# A nanobody against a bacterial tRNA nucleotidyltransferase

Target sequence: MLNLKKKYLNNFKVVREKIKDVEERDKIRNFQPPISGKYIMDYFGIKPCKEIGLIKERIKEAILNGDINNDAIQAKELMMIIGEGLGLKKYEK

Starting nanobody: DVQLVESGGGLVNPGGSLRLSCAASGRTSSIGMMGWFRQAPGKEREFVVAIYGDRILNDAVSLEGRFTISRDNAKNTVYLQINSLRPEDTAVYYCASQPGSRISLKTIPERFDYWGQGTLVTVSS

Computed backbone of the complex, before any changes:
């Protein structure tokens, strides 16, 4: 009786911890960075391409790593830095 | 695989100026950001200013416009011009860099991968 009750409670705890871990991972995977693909395309004067995805993923990783805050000002700053490293220039005209 | 060497420190009078240099060697193509920190006696290392491309990142230390960073890409060298020197500017000045593969806008020492040996600036009081 006592051992079965402890085993049941421990199984509940393990299941609850697993659900919490999955929820936290899904929340992190599904968050949207504060800079849209349209904004990136308009800023650099480019059409949908792999560089847009690369920029968005690096911004997302930077927020998750604490390299920038999740705010549009710092995300734009990092977008400009990453874009220069990829050979992109601000679209003028 | 990146080496940073500072030079240009020394003893100066209040109100004077100094230009510090940081020459990079090794895998310099991997460098994304270069900048300056300083550490006064008994204090923690604090961020001064950094540069990546033609962008400049400032902090409270550079508030009064007395610190100007510039880069000479041909020489892989970054400069710190310090004007209107004051006794509180006395510190060891360190050059530091981040790789272009990971740029952080958190300007704390833990986010910089490569460091120079430091150059001492002493402002007489």
């Amino acid at each position: 009786m006592l051992n079965l009750k402890k085993k049941y409670l421990n199984n509940f705890k393990v299941v609850r911890e697993k659900i919490k871990d999955v929820e936290e991972r899904d929340k992190i995977r599904n968050f949207q960075p504060p800079i849209s693909g349209k904004y990136i395309m308009d800023y650099f004067g480019i059409k949908p391409c792999k560089e847009i995805g690369l920029i968005k993923e690096r911004i997302k990783e930077a927020i998750l790593n604490g390299d920038i805050n999740n705010d549009a000002i710092q995300a734009k700053e990092l977008m400009m830095i990453i874009g220069e490293g990829l050979g992109l220039k601000k679209y003028e005209k | 695989d990146v080496q940073l060497v500072e030079s240009g420190g020394g003893l100066v009078n209040p109100g004077g100026s100094l230009r510090l240099s940081c020459a990079a060697s090794g895998r310099t193509s991997s460098i994304g950001m270069m900048g300056w920190f300083r550490q006064a006696p008994g204090k923690e290392r604090e961020f001064v200013v950094a540069i990546y491309g033609d962008r400049i990142l400032n902090d409270a230390v550079s508030l009064e416009g007395r610190f100007t960073i510039s880069r000479d890409n041909a020489k892989n060298t970054v400069y710190l011009q310090i004007n209107s020197l004051r006794p509180e500017d006395t510190a060891v000045y360190y050059c530091a860099s981040q790789p272009g593969s990971r740029i952080s806008l958190k300007t704390i020492p833990e986010r910089f991968d490569y460091w120079g040996q430091g150059t001492l600036v002493t402002v007489s009081s």

The site on the enzyme combined a loop, G66, D67 and I68, with helical residues including R58, N65, Q74, E77, L78, M80, I81 and E84. The nanobody, numbered sequentially along its chain, met it with CDR2 and CDR3. Every structure and outcome here came from computer prediction, and none was measured at the bench.

Each round made swaps in the template, meaning the best design so far, and was judged against it. Swapped residues always belong to the nanobody.

## CDR3 and the target's loop and helix

Round 1 tried I103->V/L105->R. I103 had packed against target L78 and I81, while L105 lay against target I68, Q74 and E77 and shared a backbone hydrogen bond with D67. The modelled interface deteriorated sharply, and no reliable pose emerged. Shortening one hydrophobic side chain and charging the other probably weakened the packing.

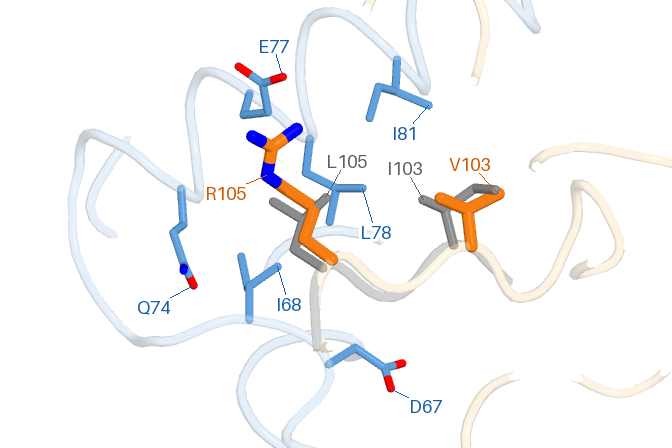
I103->V/L105->R overlaid on the template's pose near target I68, L78 and I81, with old side chains gray, new ones orange and target residues blue. Here and below, any dashes link polar atoms that lie close in one sampled model; the text goes by what most predictions agree on, which may be fewer bonds.

Round 2 combined L105->K/R111->M. Alongside the same leucine, it replaced an arginine that formed a salt bridge with target D67 and hydrogen-bonded to the backbone of N65 and G66. Again the modelled interface deteriorated badly, leaving the placement uncertain. Methionine cannot form that salt bridge, and lysine may have been too polar for the leucine's seat.

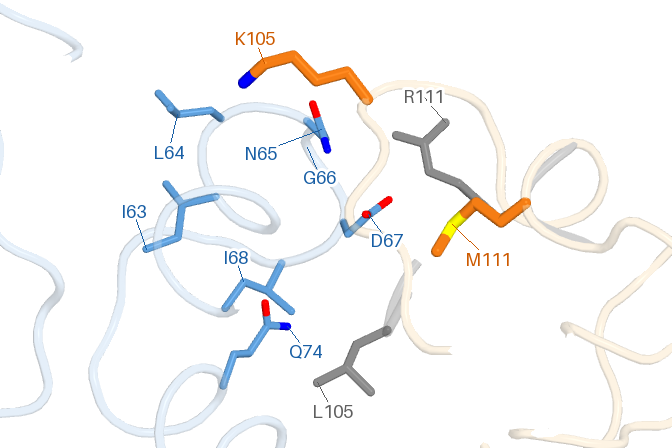
L105->K/R111->M overlaid on the template's pose near target N65, G66, D67 and I68.

In round 3, I103->W/L105->Y put aromatic rings where the aliphatic pair had touched target I68, L78 and I81. A steep deterioration followed, with no dependable model of the complex. The rings may have been too bulky for these positions.

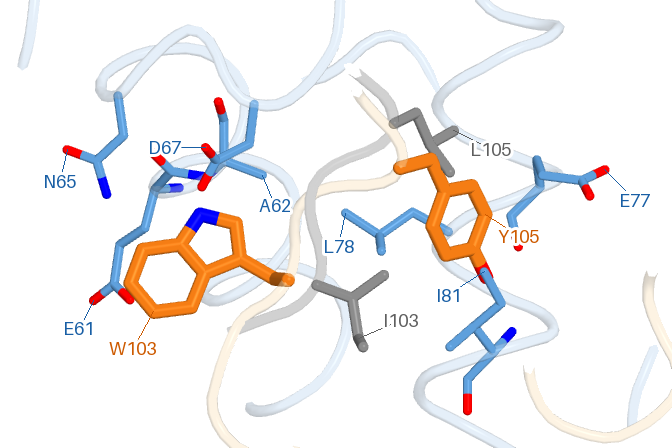
I103->W/L105->Y on the template's pose, with target D67, E77, L78 and I81.

Round 4, G53->Y/S101->W, enlarged residues that only grazed target E84 and R58, respectively. The modelled interface deteriorated, and the nanobody could not be placed with confidence. A light contact need not mean spare room, and losing glycine may also have strained CDR2.

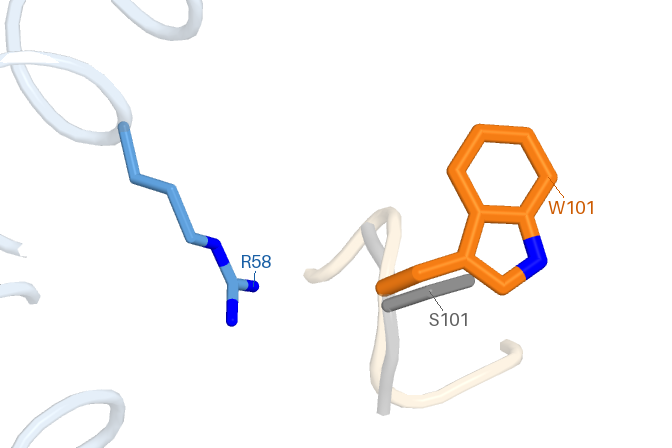
S101->W on the template's pose beside target R58.

Round 5 brought I103->L/L105->S to the residues resting on target L78, I81 and I68. The modelled interface deteriorated greatly and yielded no trustworthy pose. Serine offers little hydrophobic surface, while leucine branches differently from isoleucine, so either swap could have spoiled the fit.

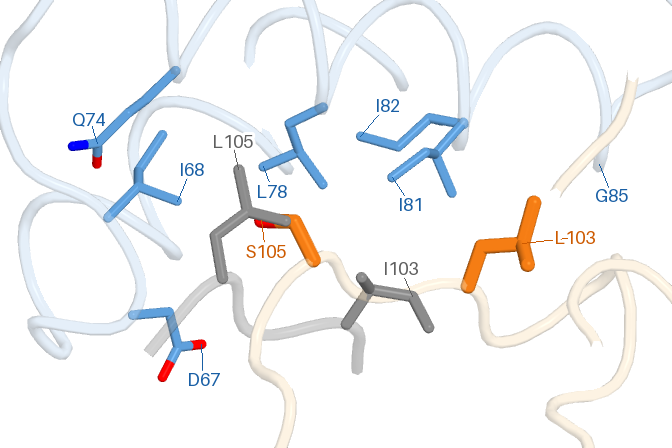
I103->L/L105->S near target I68, Q74, L78 and I81.

## The contacts at target I81 and R58

Round 6 tested Y52->F/G100->A. Y52 had packed on target I81 and hydrogen-bonded to its backbone, and the backbone of G100 had bonded to target R58. The modelled interface deteriorated severely, with no settled pose. Phenylalanine kept the ring's bulk without its hydrogen-bonding hydroxyl, a possible cost, though the alanine's share was unknown.

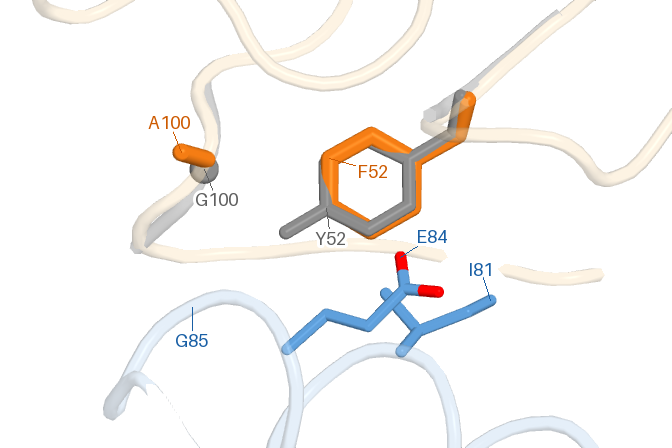
Y52->F/G100->A on the template's pose near target I81, E84 and G85.

Round 7 changed the same partners of target I81 and R58 with Y52->V/G100->T. The modelled interface improved, and this design became the template. V52 still packed on I81, and T100 kept the backbone bond to R58. Neither the tyrosine's hydrogen bond nor the glycine was therefore indispensable. Compact, beta-branched side chains may have fitted better, but the contacts did not explain the gain or show which swap supplied it.

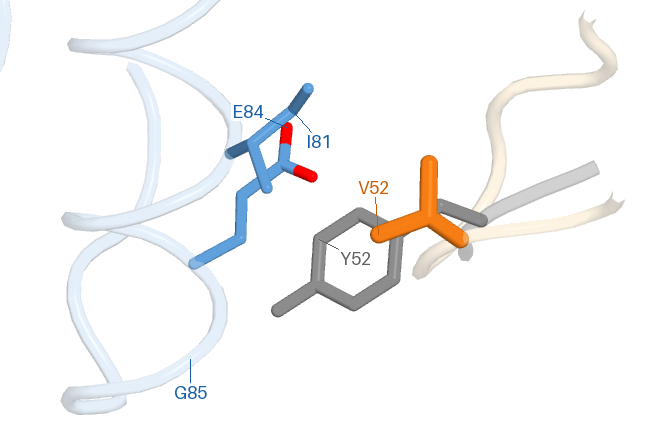
Y52->V beside target I81, E84 and G85.

## The charges around target D67

Round 8 made K106->E/R111->S. K106 had shared a backbone hydrogen bond with target D67, while R111 paired with the D67 side chain and bonded to the backbone of N65. The modelled interface deteriorated drastically, and the pose became unreliable. Removing positive charge and adding negative charge near an aspartate was a likely cause.

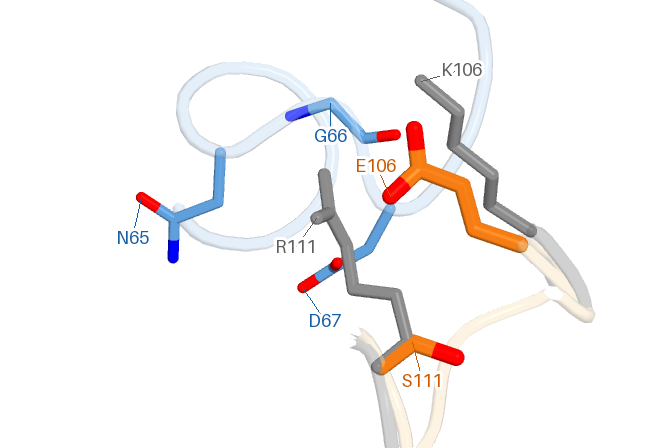
K106->E/R111->S on the template's pose near target N65, G66 and D67.

Round 9, R111->K/D113->A, changed that same partner of target D67 and N65, plus an aspartate with no lasting target contact. The modelled interface improved, and both swaps joined V52 and T100 in the template. K111 preserved the salt bridge and hydrogen bond, A113 made no consistent contact, and the nanobody's R102 now packed on target N65. Shedding a negative charge may have suited this acidic site, though neither swap was tested alone.

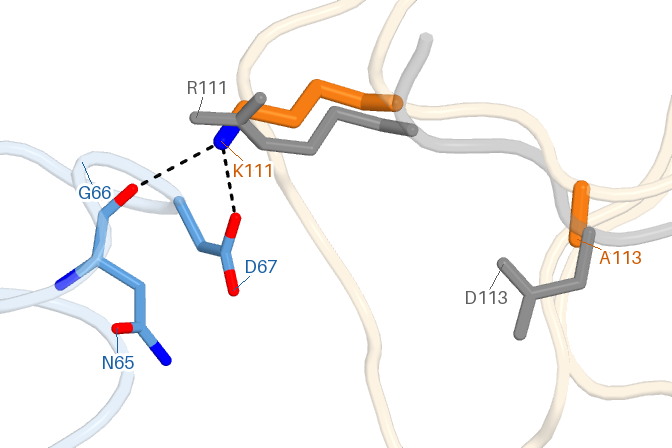
R111->K/D113->A with target N65, G66 and D67.

## CDR2 and CDR3 across the site

Round 10 introduced R55->G/S101->N. In the current template, R55 lay across target M80 and I81 and formed a salt bridge with E84, having paired with E77 at the start. The backbone of S101 bonded to target R58. The modelled interface deteriorated heavily, with no credible pose. Glycine could replace neither the arginine's charge nor the packing of its long stem, which may account for the loss.

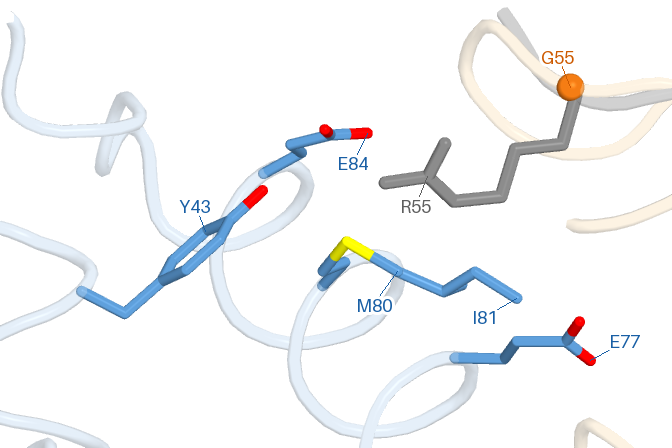
R55->G on the template's pose near target E77, M80, I81 and E84.

Round 11 paired R102->D/K106->R. R102 had packed on target N65 and formed a salt bridge with D67, which K106 held through its backbone. A large deterioration left the modelled complex ill defined. Turning an attraction to D67 into a repulsion seemed a likelier cause than exchanging one basic residue for another.

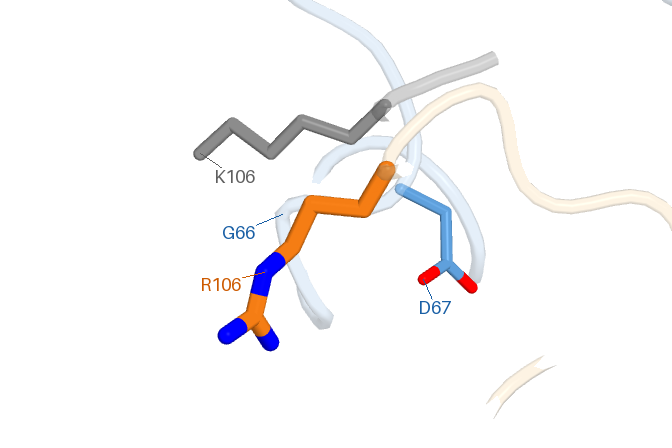
K106->R beside target G66 and D67.

In round 12, V52->L/R55->F altered the valine on target I81 and the arginine spanning M80, I81 and E84. The modelled interface deteriorated sharply. L52 and F55 both packed on I81, but position 55 lost its M80 contact and salt bridge. The pose shifted, bringing the nanobody's K106 against target G66, D67 and I68. Hydrophobic contact alone apparently could not hold CDR2 in its former place.

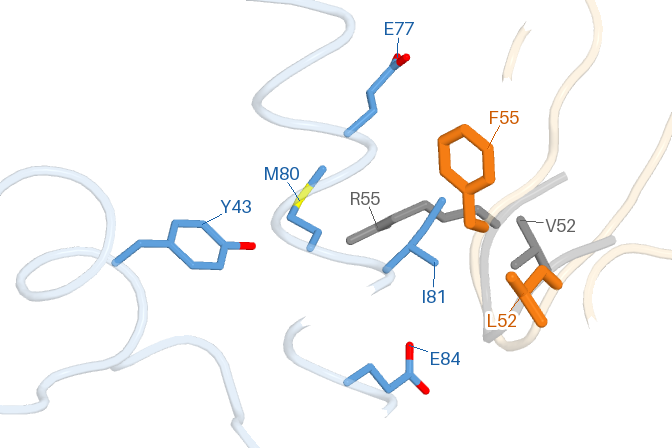
V52->L/R55->F near target M80, I81 and E84.

Round 13 tried T100->L/K111->R. T100 had made a backbone bond to target R58, and K111 had engaged N65 and D67. This time the modelled interface deteriorated by a plain margin. R111 kept the lysine's contacts, whereas L100 packed on target G85 and lost the R58 bond. That pointed toward the leucine, although the restored arginine could not be cleared.

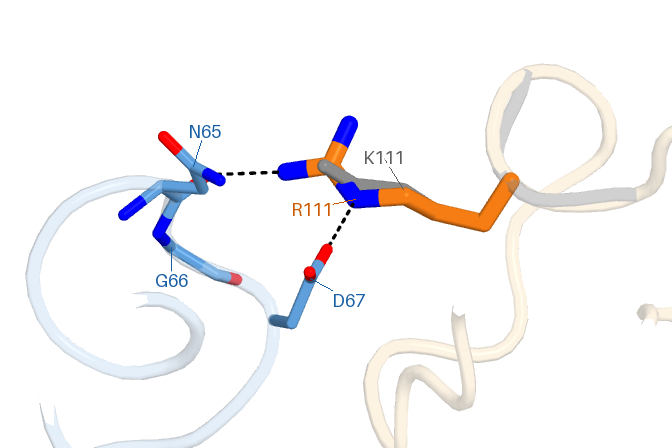
K111->R near target N65, G66 and D67, with the template laid onto the new pose.

Round 14, R102->L/I103->N, replaced the arginine at target N65 and D67 and the isoleucine on L78 and I81. The modelled interface deteriorated greatly, and no convincing pose remained. The swaps probably mismatched both surfaces, offering a hydrocarbon to an acid and an amide to a hydrophobic patch.

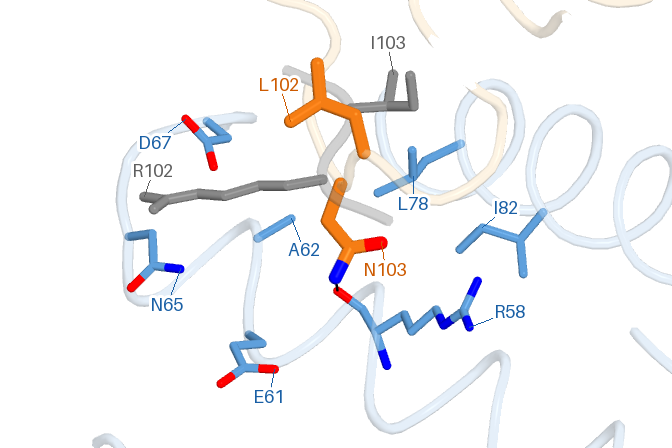
R102->L/I103->N near target N65, D67 and L78.

Round 15 made S104->G/K106->H. Both old residues had hydrogen-bonded to the backbone of target D67, and S104 also packed against it. The modelled interface deteriorated as the nanobody moved. G104 only brushed target L78 and I81, and H106 packed on I81. The nanobody's V52 and R55 left I81, and T100 lost R58. New contacts, from V52 to target E84 and from D54 to target E84 and K89, did not compensate. The original pair may have held CDR3 in register on the target loop.

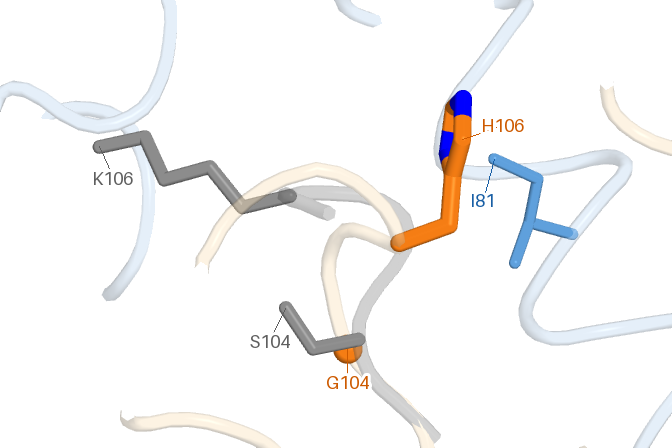
S104->G/K106->H near target I81, with the template laid onto the new pose.

Round 16 tested S101->R/S104->N, replacing serines that bonded to target R58 and D67, respectively. The modelled interface deteriorated severely, and its geometry was uncertain. Arginine would have brought like charge toward R58, and asparagine may have crowded the loop.

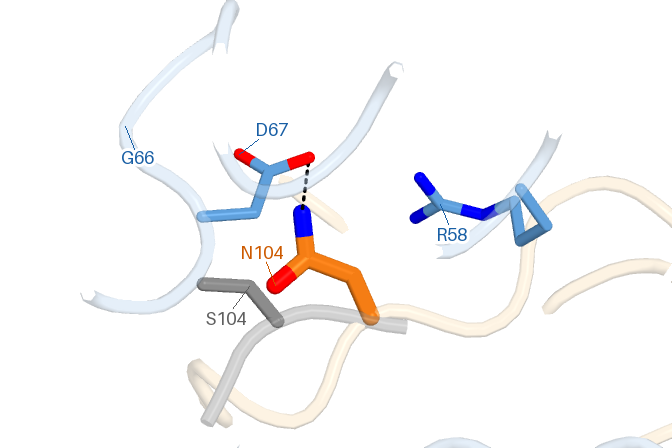
S104->N with target R58, G66 and D67.

## The packing at target I81 and I68

Round 17 applied V52->W/R55->N to the CDR2 residues covering target M80 and I81 and reaching E84. Another large deterioration followed, without a dependable pose. Asparagine lacked the arginine's reach and charge, and tryptophan may have been awkward to accommodate.

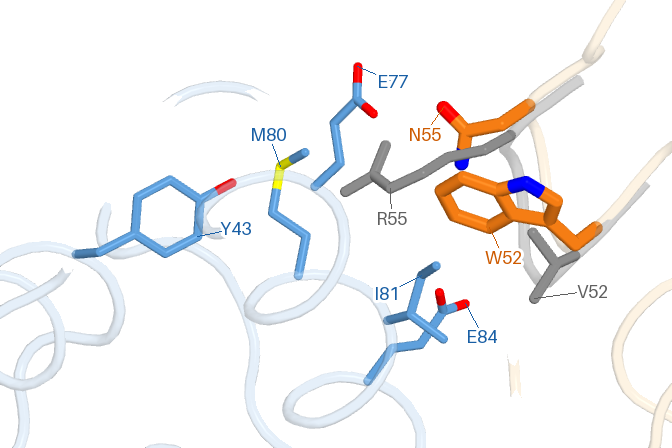
V52->W/R55->N near target M80, I81 and E84.

Round 18 combined V52->K/L105->I. V52 had touched target I81, while L105 packed on I68 and Q74 and kept its backbone bond with D67. The modelled interface deteriorated badly, and the placement was unresolved. A charge against I81 could have been costly, as could isoleucine's branching close to the backbone.

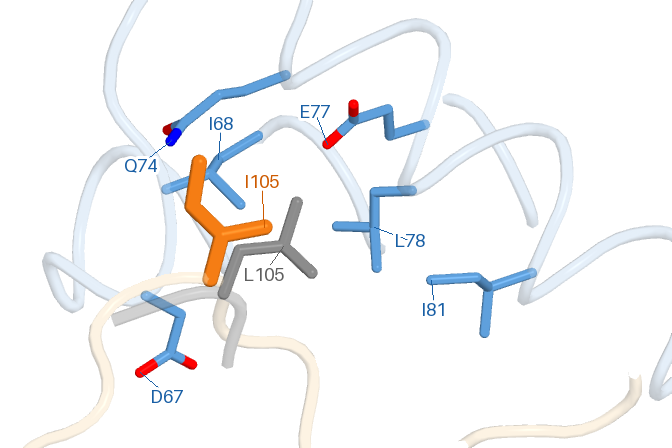
L105->I on the template's pose near target D67, I68 and Q74.

Round 19, V52->L/L105->I, revisited those contacts with target I81, I68 and Q74 using only aliphatic residues. The modelled interface deteriorated sharply, again without a reliable pose. Since both positions stayed hydrophobic, shape probably mattered at one or both.

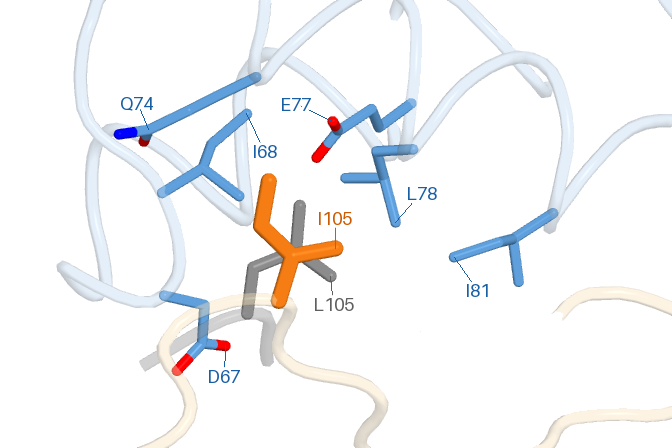
L105->I beside target D67, I68 and Q74.

## What the target asks of a binder

The best design was the round 9 template, carrying Y52->V/G100->T/R111->K/D113->A. Its modelled interface was far better than the starting one and was predicted with confidence.

Final nanobody: DVQLVESGGGLVNPGGSLRLSCAASGRTSSIGMMGWFRQAPGKEREFVVAIVGDRILNDAVSLEGRFTISRDNAKNTVYLQINSLRPEDTAVYYCASQPTSRISLKTIPEKFAYWGQGTLVTVSS

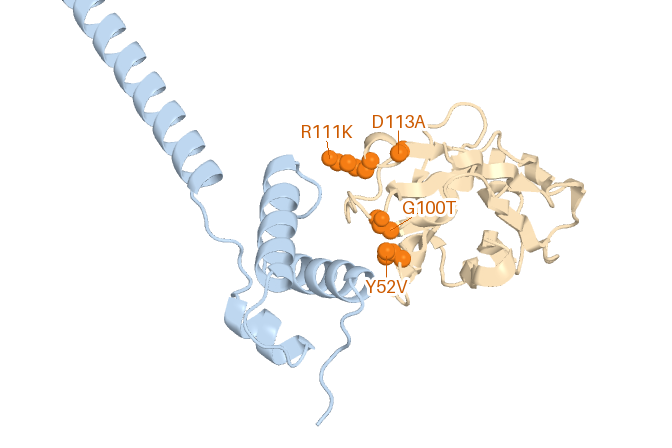
The final complex, with the target pale blue, the nanobody pale orange and the changed side chains as orange spheres.

The predictions favored a CDR3 that gripped target D67 with positive side chains at 102 and 111, a small serine at 104, and backbone hydrogen bonds from L105 and K106. Beside these, they favored I103 on target L78 and I81, and L105 on target I68 and Q74. Every design that changed either of those hydrophobic residues fared much worse.

In CDR2, the preferred arrangement was a compact valine at 52 against target I81 and an arginine at 55, long enough to cross M80 and I81 and charged to meet E84. The modest side chains of T100 and S101 accompanied backbone bonds to target R58, and the best design had a neutral alanine at 113.

The models argued against acidic residues near target D67, polar replacements on the hydrophobic patch, bulky additions at 53 or 101, and loss of the arginine at 55. Because all swaps came in pairs, these preferences are firmer for the combinations than for any single residue.